User: The target is a DUF3791 domain-containing protein from Bacillota, and the binder is an antibody Fv.

Target sequence: MSEKEEILFMQTRLIRLAAEEWKLSMDKVLSLFKQAKVLDYIEKAYGIFHCEGDEAVLQDVEEYIDSKGLKIHA

Starting design: VH: EVQLVESGGGLVQPGGSLRLSCAASGFDFEYFKIHWVRQAPGKGLEWVASIRAVGDVISYADSVKGRFTISADTSKNTAYLQMNSLRAEDTAVYYCARLLTYISEAARGLGDIFGGYWGQGTLVTVSS VL: DIQMTQSPSSLSASVGDRVTITCRASQSIKDFLAWYQQKPGKAPKLLIYSASYLPSGVPSRFSGSRSGTDFTLTISSLQPEDFATYYCQQKRGSPVTFGQGTKVEIK

Structure prediction before any mutation:
């Protein structure tokens, strides 16, 4: 599996995990991810993220979204 | 070899400013979260701020928000802590660090590569 | 914020003793916990990550465990170089928080 494909799978898993953990609809998760450019962040940080595990990556993504001035539970 | 070296500490009056530097080497600086952690004389460890240059992910402790600014220059592999409006309670040794808290079970053999590394610390004294 | 309550604040022990230090998290942090050792005048040194895993070079007399929100650092047989202050640290989210520290002194 190429690194590009592995990144896509992580991005997909994080969308699903975020909806589950944040108790938000997929539409709201996708909107937040688009506004903060979360998929790009995951791609750029993949070298670290693939070692941390999905739950730890989601917490990093929460911090990233907050640092952009966005609120997950507005 | 991973190294973190702090500099910029010194004696300053209340209300003054200092800029601390954390020079990093031996790793891909921009991808790792760099933390500032301080320790007042005879006291425990207190997290201050963090930055990951990739993504420009910045966080601050409530005790320093609005007074301290963390930044990074990836061309110099250096993080900075700009400390303004300093108070006596900011007196501490300031460490820069890569913190290692968790690695997934599948990657735990890599703990040495992602291991926690601390600089030697730089002393900031805020006193009249 | 997640608070880490560390106990005891200090203890006295002899070489060869079994020493146990506890941290309690104010809410679930799963295994997102590290233990540090700090000797006077030195930076902290990582002993345990992911609640129970030892980095290379850390002696096997150190171990970590978790039960719910309670975390334990154990030194099975205290050595002279183990007299230090120990801290737990969580990073389930921001802010990062440390326990208050446990000073281990020679009896």
């Amino acid at each position: 599996m190429s690194e590009k494909e592995e990144i896509l799978f992580m991005q997909t898993r994080l969308i699903r995990l975020a909806a589950e953990e944040w108790k938000l609809s997929m539409d709201k998760v996708l909107s937040l991810f688009k506004q903060a450019k979360v998929l790009d962040y995951i791609e750029k940080a993949y070298g670290i993220f693939h070692c941390e595990g999905d739950e730890a990556v989601l917490q990093d993504v929460e911090e990233y979204i907050d640092s952009k001035g966005l609120k997950i539970h507005a | 070899e991973v190294q973190l070296v702090e500099s910029g500490g010194g004696l300053v009056q209340p209300g003054g400013s200092l800029r601390l530097s954390c020079a990093a080497s031996g790793f891909d600086f921009e991808y790792f979260k760099i933390h500032w952690v301080r320790q007042a004389p005879g006291k425990g460890l207190e997290w201050v701020a963090s930055i990951r240059a990739v993504g420009d992910v910045i966080s601050y402790a409530d005790s320093v928000k609005g007074r301290f600014t963390i930044s990074a220059d990836t061309s110099k592999n250096t993080a900075y802590l700009q400390m303004n409006s300093l108070r006596a309670e900011d007196t501490a040794v300031y460490y820069c660090a890569r913190l290692l808290t968790y690695i997934s079970e599948a990657a735990r053999g890599l703990g040495d590569i992602f291991g926690g590394y601390w600089g030697q610390g730089t002393l900031v004294t805020v006193s009249s | 914020d997640i608070q880490m309550t560390q106990s005891p604040s200090s203890l006295s022990a002899s070489v060869g003793d079994r020493v146990t230090i506890t941290c309690r998290a104010s809410q679930s942090i799963k295994d997102f916990l590290a233990w540090y050792q700090q000797k006077p005048g030195k930076a902290p040194k990582l002993l345990i990550y992911s609640a129970s895993y030892l980095p290379s070079g850390v002696p096997s007399r150190f171990s970590g465990s978790r039960s719910g929100t309670d975390f334990t650092l154990t030194i099975s047989s205290l050595q002279p170089e183990d007299f230090a202050t120990y801290y737990c640290q969580q990073k389930r989210g921001s802010p990062v928080t440390f326990g208050q520290g446990t000073k281990v002194e020679i009896k």

How does the starting design sit on the target?

Expert: It covers a mostly helical, acidic surface. With each chain numbered sequentially, heavy R52 hydrogen-bonds to target Y41 and forms a salt bridge with D60. Heavy K33 pairs with target D60 and E63, light K91 with E63, and light K30 with E55. Heavy V54 and V57 lie against target Y41, while heavy Y31, F32 and F114 gather around target I48. All structures and outcomes here are computed predictions of the interface, not measurements.

User: What does light G93Y do?

Expert: The glycine only grazes target Q59. With tyrosine, computed binding is about level, so the start remains the running best. The ring makes little contact either. Light S94 gains a hydrogen bond to target E63, while light R92 stops resting on target Q59.

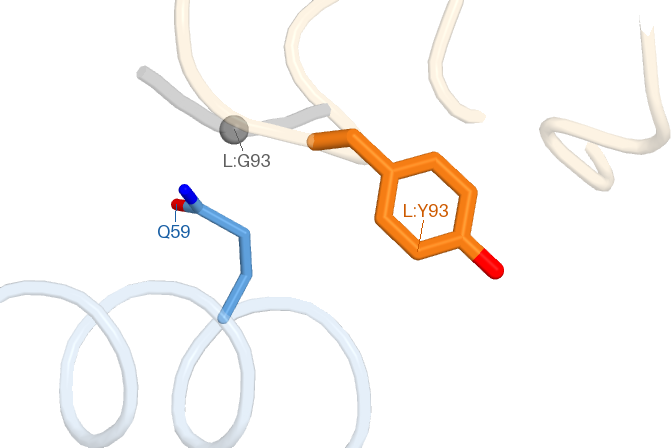
Light G93Y beside target Q59, with the old side chain gray, the new one orange and target residues blue. Throughout, dashed lines are the polar contacts of just the one model drawn; a bond that most other predictions lack is treated as absent in the text.

User: What about heavy R52S with light K91R?

Expert: Heavy R52 holds target Y41 and D60, and light K91 pairs with target E63. This design is far less likely to bind, by the model, and is dropped. No reliable pose emerges. Serine is probably too short to replace arginine, though either substitution could contribute.

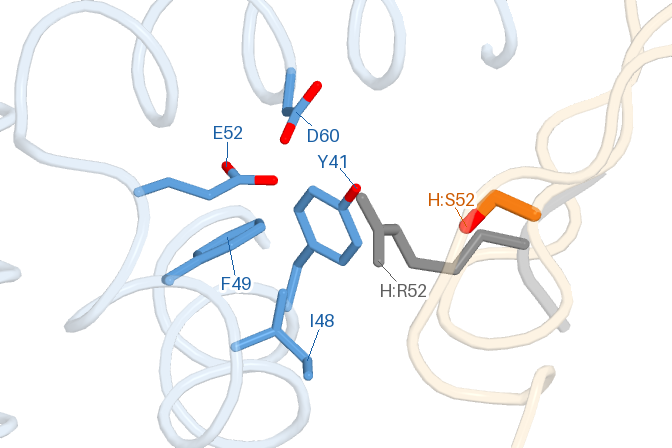
Heavy R52S among target Y41, I48, F49, E52 and D60.

User: And light R92K?

Expert: The arginine lies against target Q59 and bonds to it through its backbone. The prediction hardly moves, and arginine stays. Lysine keeps the packing without the hydrogen bond, suggesting that this bond adds little.

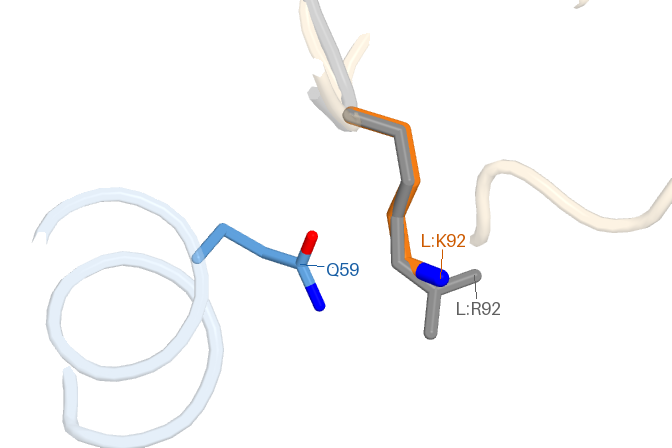
Light R92K next to target Q59.

User: How does heavy G55S fare?

Expert: The glycine backbone hydrogen-bonds to target K68. Serine comes out behind in the prediction and is not kept. It bonds to target Y41 and touches Y41 and Y64, but the K68 bond goes, and heavy V54 leaves target Y41. The loop may need a shape that glycine adopts more easily.

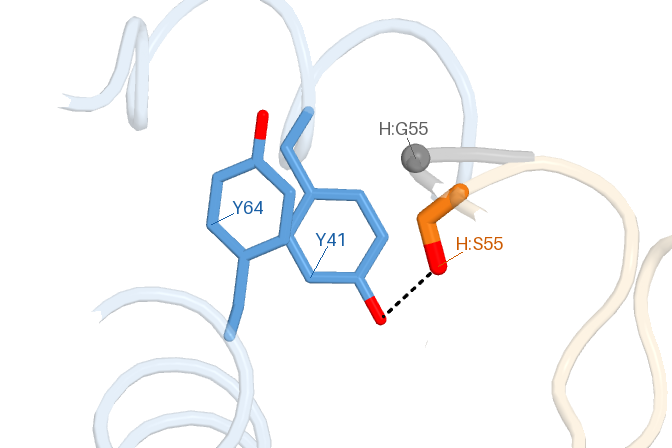
Heavy G55S with target Y41 and Y64.

User: What if heavy R52Y is paired with light S94D?

Expert: The arginine links target Y41 and D60, while the serine just brushes target E63. Computed binding falls sharply, and the pair is discarded. There is no dependable pose to inspect. Removing a positive charge and adding a negative one plausibly suits this acidic surface badly.

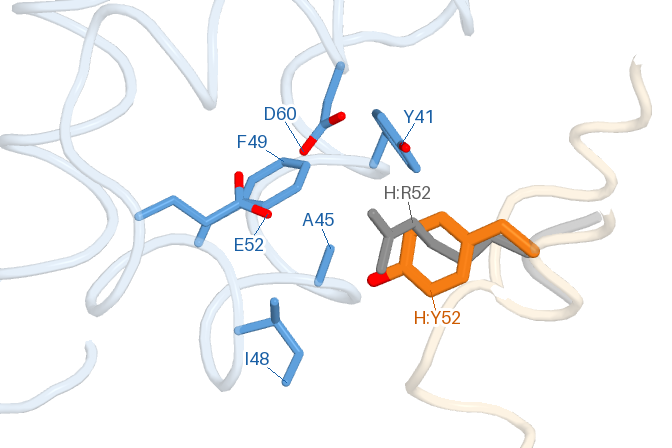
Heavy R52Y amid target Y41, A45, I48, F49, E52 and D60.

User: What happens with heavy S50E?

Expert: This serine also lightly touches target E63. The substitution is predicted to impair binding, so serine stays. Glutamate puts a like charge near target E63, and heavy S59 loses its bond to that residue. Contacts come and go elsewhere, but repulsion is the likely cause.

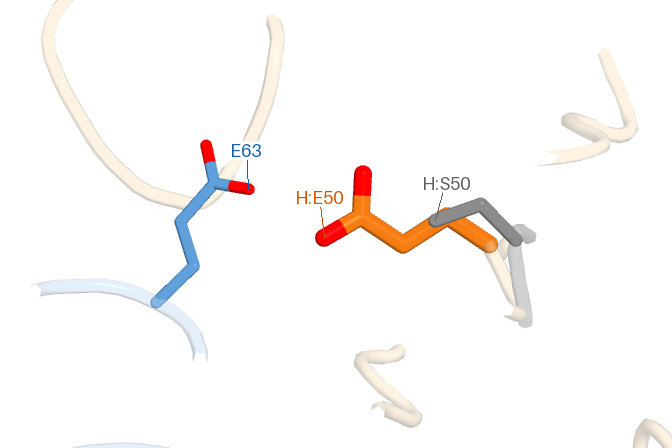
Heavy S50E beside target E63.

User: And heavy Y31F with heavy V57I?

Expert: The tyrosine rests on target K44 and I48, the valine on target Y41, E63 and Y64. The result is a much poorer predicted binder and is set aside. The model cannot place it with confidence, so contacts do not reveal whether the lost hydroxyl or the added bulk matters.

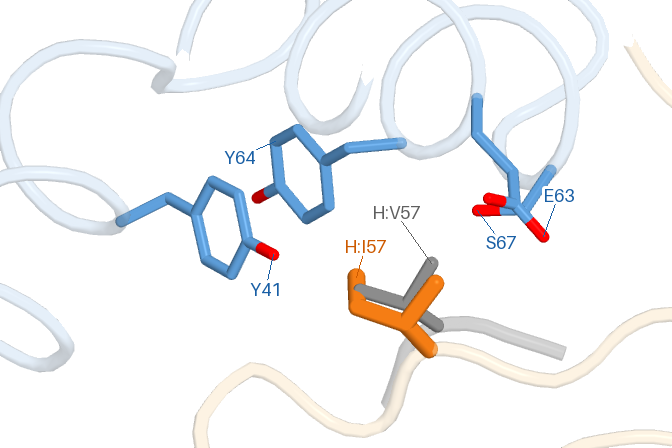
Heavy V57I with target Y41, E63, Y64 and S67.

User: What about heavy L110R with light S94G?

Expert: Both old residues make marginal contact, leucine with target C51 and serine with target E63. This design comes out ahead in the prediction and becomes the running best. Arginine still only skims C51, glycine has no steady contact, and light K30 loses its packing against target E55. These contacts do not explain the gain. Extra positive charge may help, but neither substitution is tested alone.

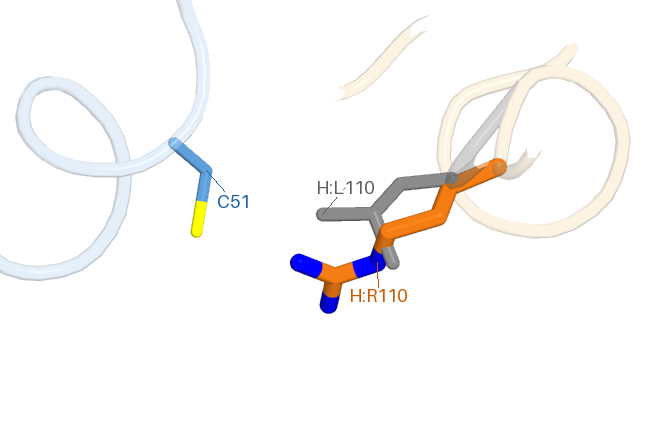
Heavy L110R near target C51, with the old binder laid onto the new pose.

User: On that design, what does heavy V54I do?

Expert: The valine now lies against target K44 and A45. Predicted binding is essentially unchanged, and valine stays. Isoleucine also reaches target Y41, and light K30 settles back against target E55, so there seems to be room for another carbon but little reward.

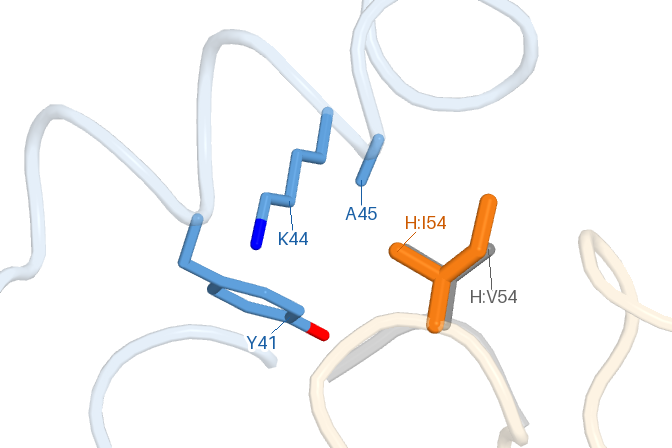
Heavy V54I with target Y41, K44 and A45.

User: What about heavy R52L alone?

Expert: The arginine has its hydrogen bond to target Y41 and salt bridge to D60. Computed binding drops steeply, and the substitution is rejected. Leucine makes neither bond and scarcely reaches Y41. This suggests that losing the arginine could also account for the paired designs carrying serine or tyrosine here.

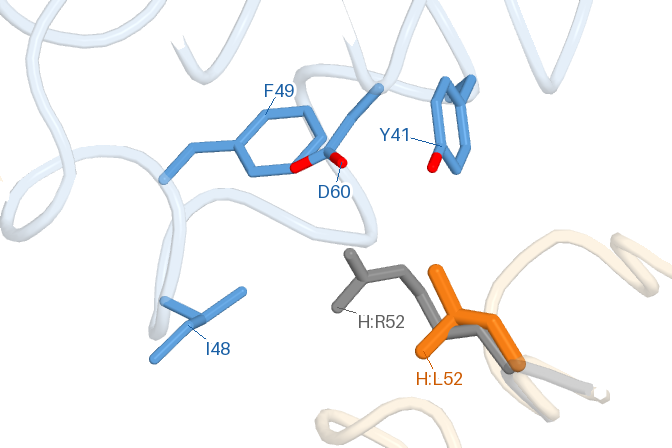
Heavy R52L among target Y41, I48, F49 and D60.

User: How do heavy F32W and heavy S104K do together?

Expert: The phenylalanine sits on target I48, and the serine shares a backbone hydrogen bond with target E52. The design roughly ties in the prediction, so neither is adopted. Tryptophan keeps the I48 contact. Lysine bonds to the backbones of target H50 and C51 and lies along C51, E52 and G53, apparently exchanging one grip for a comparable one.

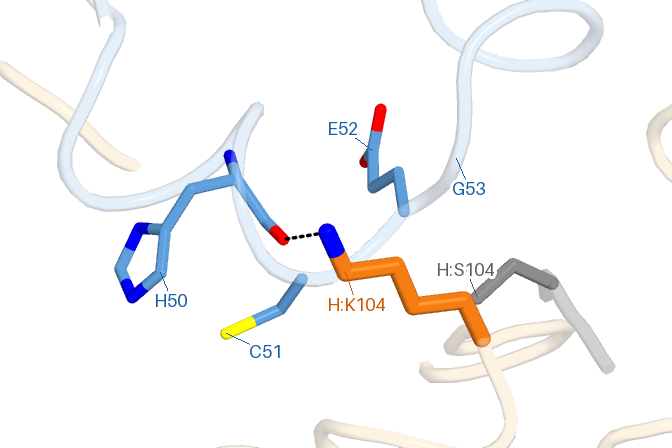
Heavy S104K alongside target H50, C51, E52 and G53.

User: And heavy K33Q?

Expert: The lysine forms salt bridges with target D60 and E63. Glutamine is predicted to improve binding and joins the running best. It hydrogen-bonds to E63, while target E55 gains a bond to heavy Y102 and loses its bridge to light K30. With heavy R52 and light K91 nearby to pair with the acids, a neutral donor may be cheaper to bury.

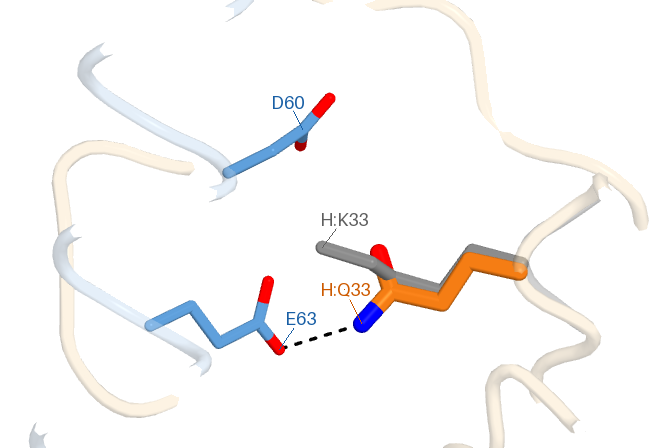
Heavy K33Q with target D60 and E63.

User: What does heavy A107G do?

Expert: The alanine now rests against target E52. Glycine makes a poorer predicted binder, so alanine is retained. Only a faint contact with target C51 remains. The methyl group probably supplies useful packing and may steady the loop.

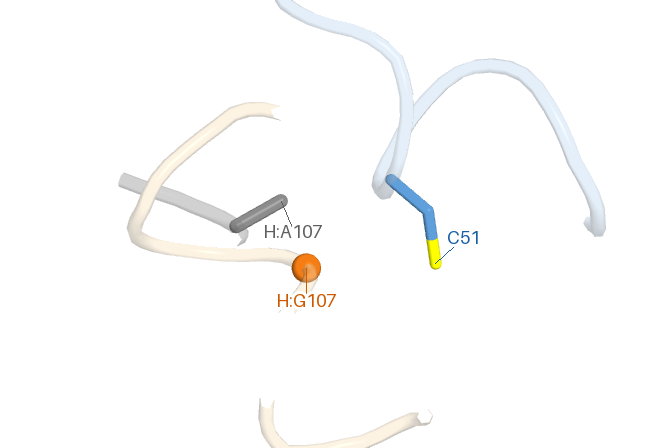
Heavy A107G near target C51, with the old binder laid onto the new pose.

User: What about heavy I58F with heavy Y102N?

Expert: The isoleucine just reaches target S67, while the tyrosine bonds to target E55 and covers E55 and A56. Computed binding goes down, and both are left out. Phenylalanine stays peripheral, asparagine makes only glancing contacts, and heavy S104, A107 and F114 lose contacts with target E52. Losing the tyrosine seems the likelier cause, though it is not isolated.

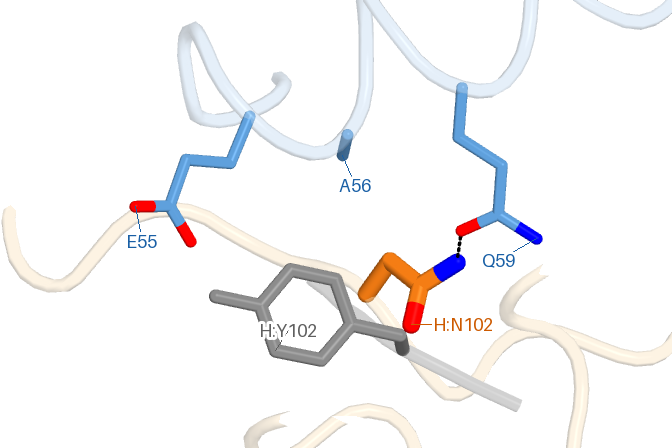
Heavy Y102N with target E55, A56 and Q59.

User: And heavy V54P?

Expert: In the running best, this valine touches target Y41, K44 and A45. Proline comes out far behind in the prediction and is dropped. It keeps only Y41. Heavy Y31 leaves target I48, and heavy Q33 and Y102 lose their hydrogen bonds, although light K30 regains its salt bridge. Proline's constrained backbone may distort the loop and shift the whole fit.

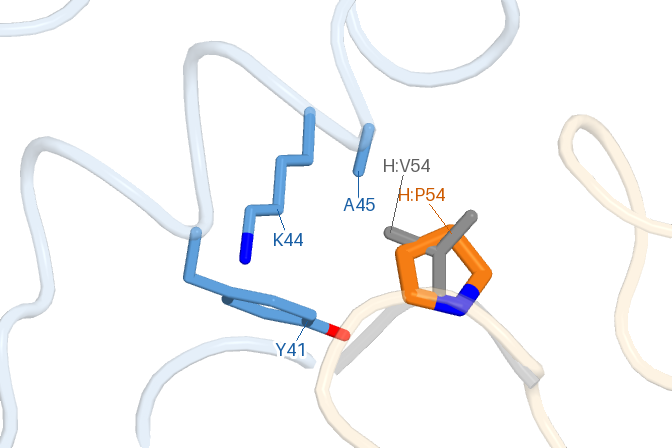
Heavy V54P with target Y41, K44 and A45.

User: How does heavy D56W fare?

Expert: The aspartate has slight contact with target S67 and K68. The design is about as likely to bind, by the model, and the running best stands. Tryptophan merely brushes K68, so its ring probably finds little to cover.

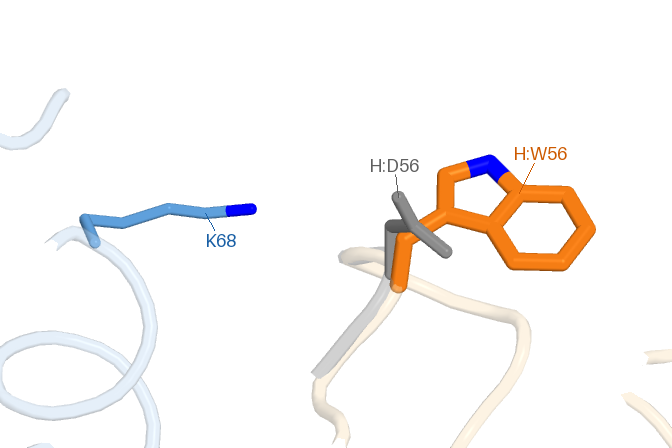
Heavy D56W beside target K68.

User: What about heavy F114L with light G93Y?

Expert: The phenylalanine lies on target I48, C51 and E52, and the glycine backbone now bonds to target Q59. Computed binding goes up, making this the running best. Leucine keeps the same partners, while tyrosine has no steady contact. Light R92 gains a hydrogen bond to target Q59 and a salt bridge with E62, and heavy S104 replaces heavy Y102 in bonding to target E55. Leucine may fit more easily, or tyrosine may reposition its loop. Light G93Y alone is neutral, but on the starting design, so the credit is uncertain.

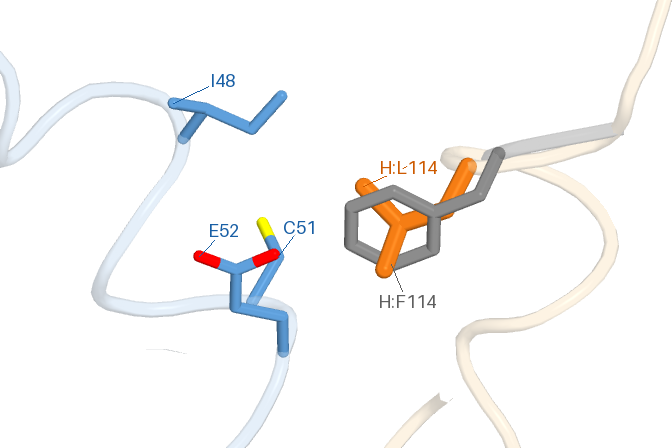
Heavy F114L with target I48, C51 and E52.

User: Which design is best overall?

Expert: The one carrying heavy K33Q, L110R and F114L with light G93Y and S94G. It is a far better predicted binder than the start, with a confidently modelled interface.

Final design: VH: EVQLVESGGGLVQPGGSLRLSCAASGFDFEYFQIHWVRQAPGKGLEWVASIRAVGDVISYADSVKGRFTISADTSKNTAYLQMNSLRAEDTAVYYCARLLTYISEAARGRGDILGGYWGQGTLVTVSS VL: DIQMTQSPSSLSASVGDRVTITCRASQSIKDFLAWYQQKPGKAPKLLIYSASYLPSGVPSRFSGSRSGTDFTLTISSLQPEDFATYYCQQKRYGPVTFGQGTKVEIK

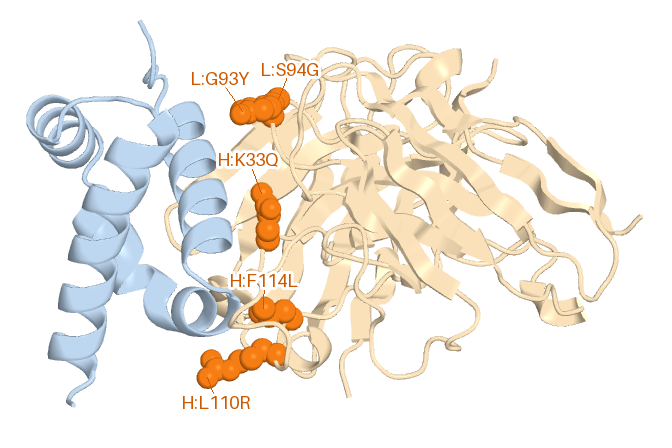
The final complex, with the target pale blue, the binder pale orange and side chains that differ from the start as orange spheres.

User: What does this target want from a binder?

Expert: The predictions most clearly favor arginine at heavy 52, joining target Y41 and D60. Nearby they favor valine or isoleucine at heavy 54 and glycine at heavy 55. Heavy Y31 and V57 are safest kept, since even their conservative paired change fares badly.

Around target I48 and C51 through A56, the favored design uses hydrophobic side chains at heavy 32 and 114, tyrosine at heavy 102, alanine at heavy 107, and bonds from heavy S104 to the target backbone. Heavy R110 bonds to the backbone of target H50. Light K91 and R92 pair with target E63 and E62, yet neutral glutamine is preferred to lysine at heavy 33, so positive charge appears useful only in the right places.

The predictions argue against an acid beside target E63, proline at heavy 54, and trimming the side chains that rest on target E52 and E55. Extra bulk at heavy 56, on the rim, brings no predicted benefit.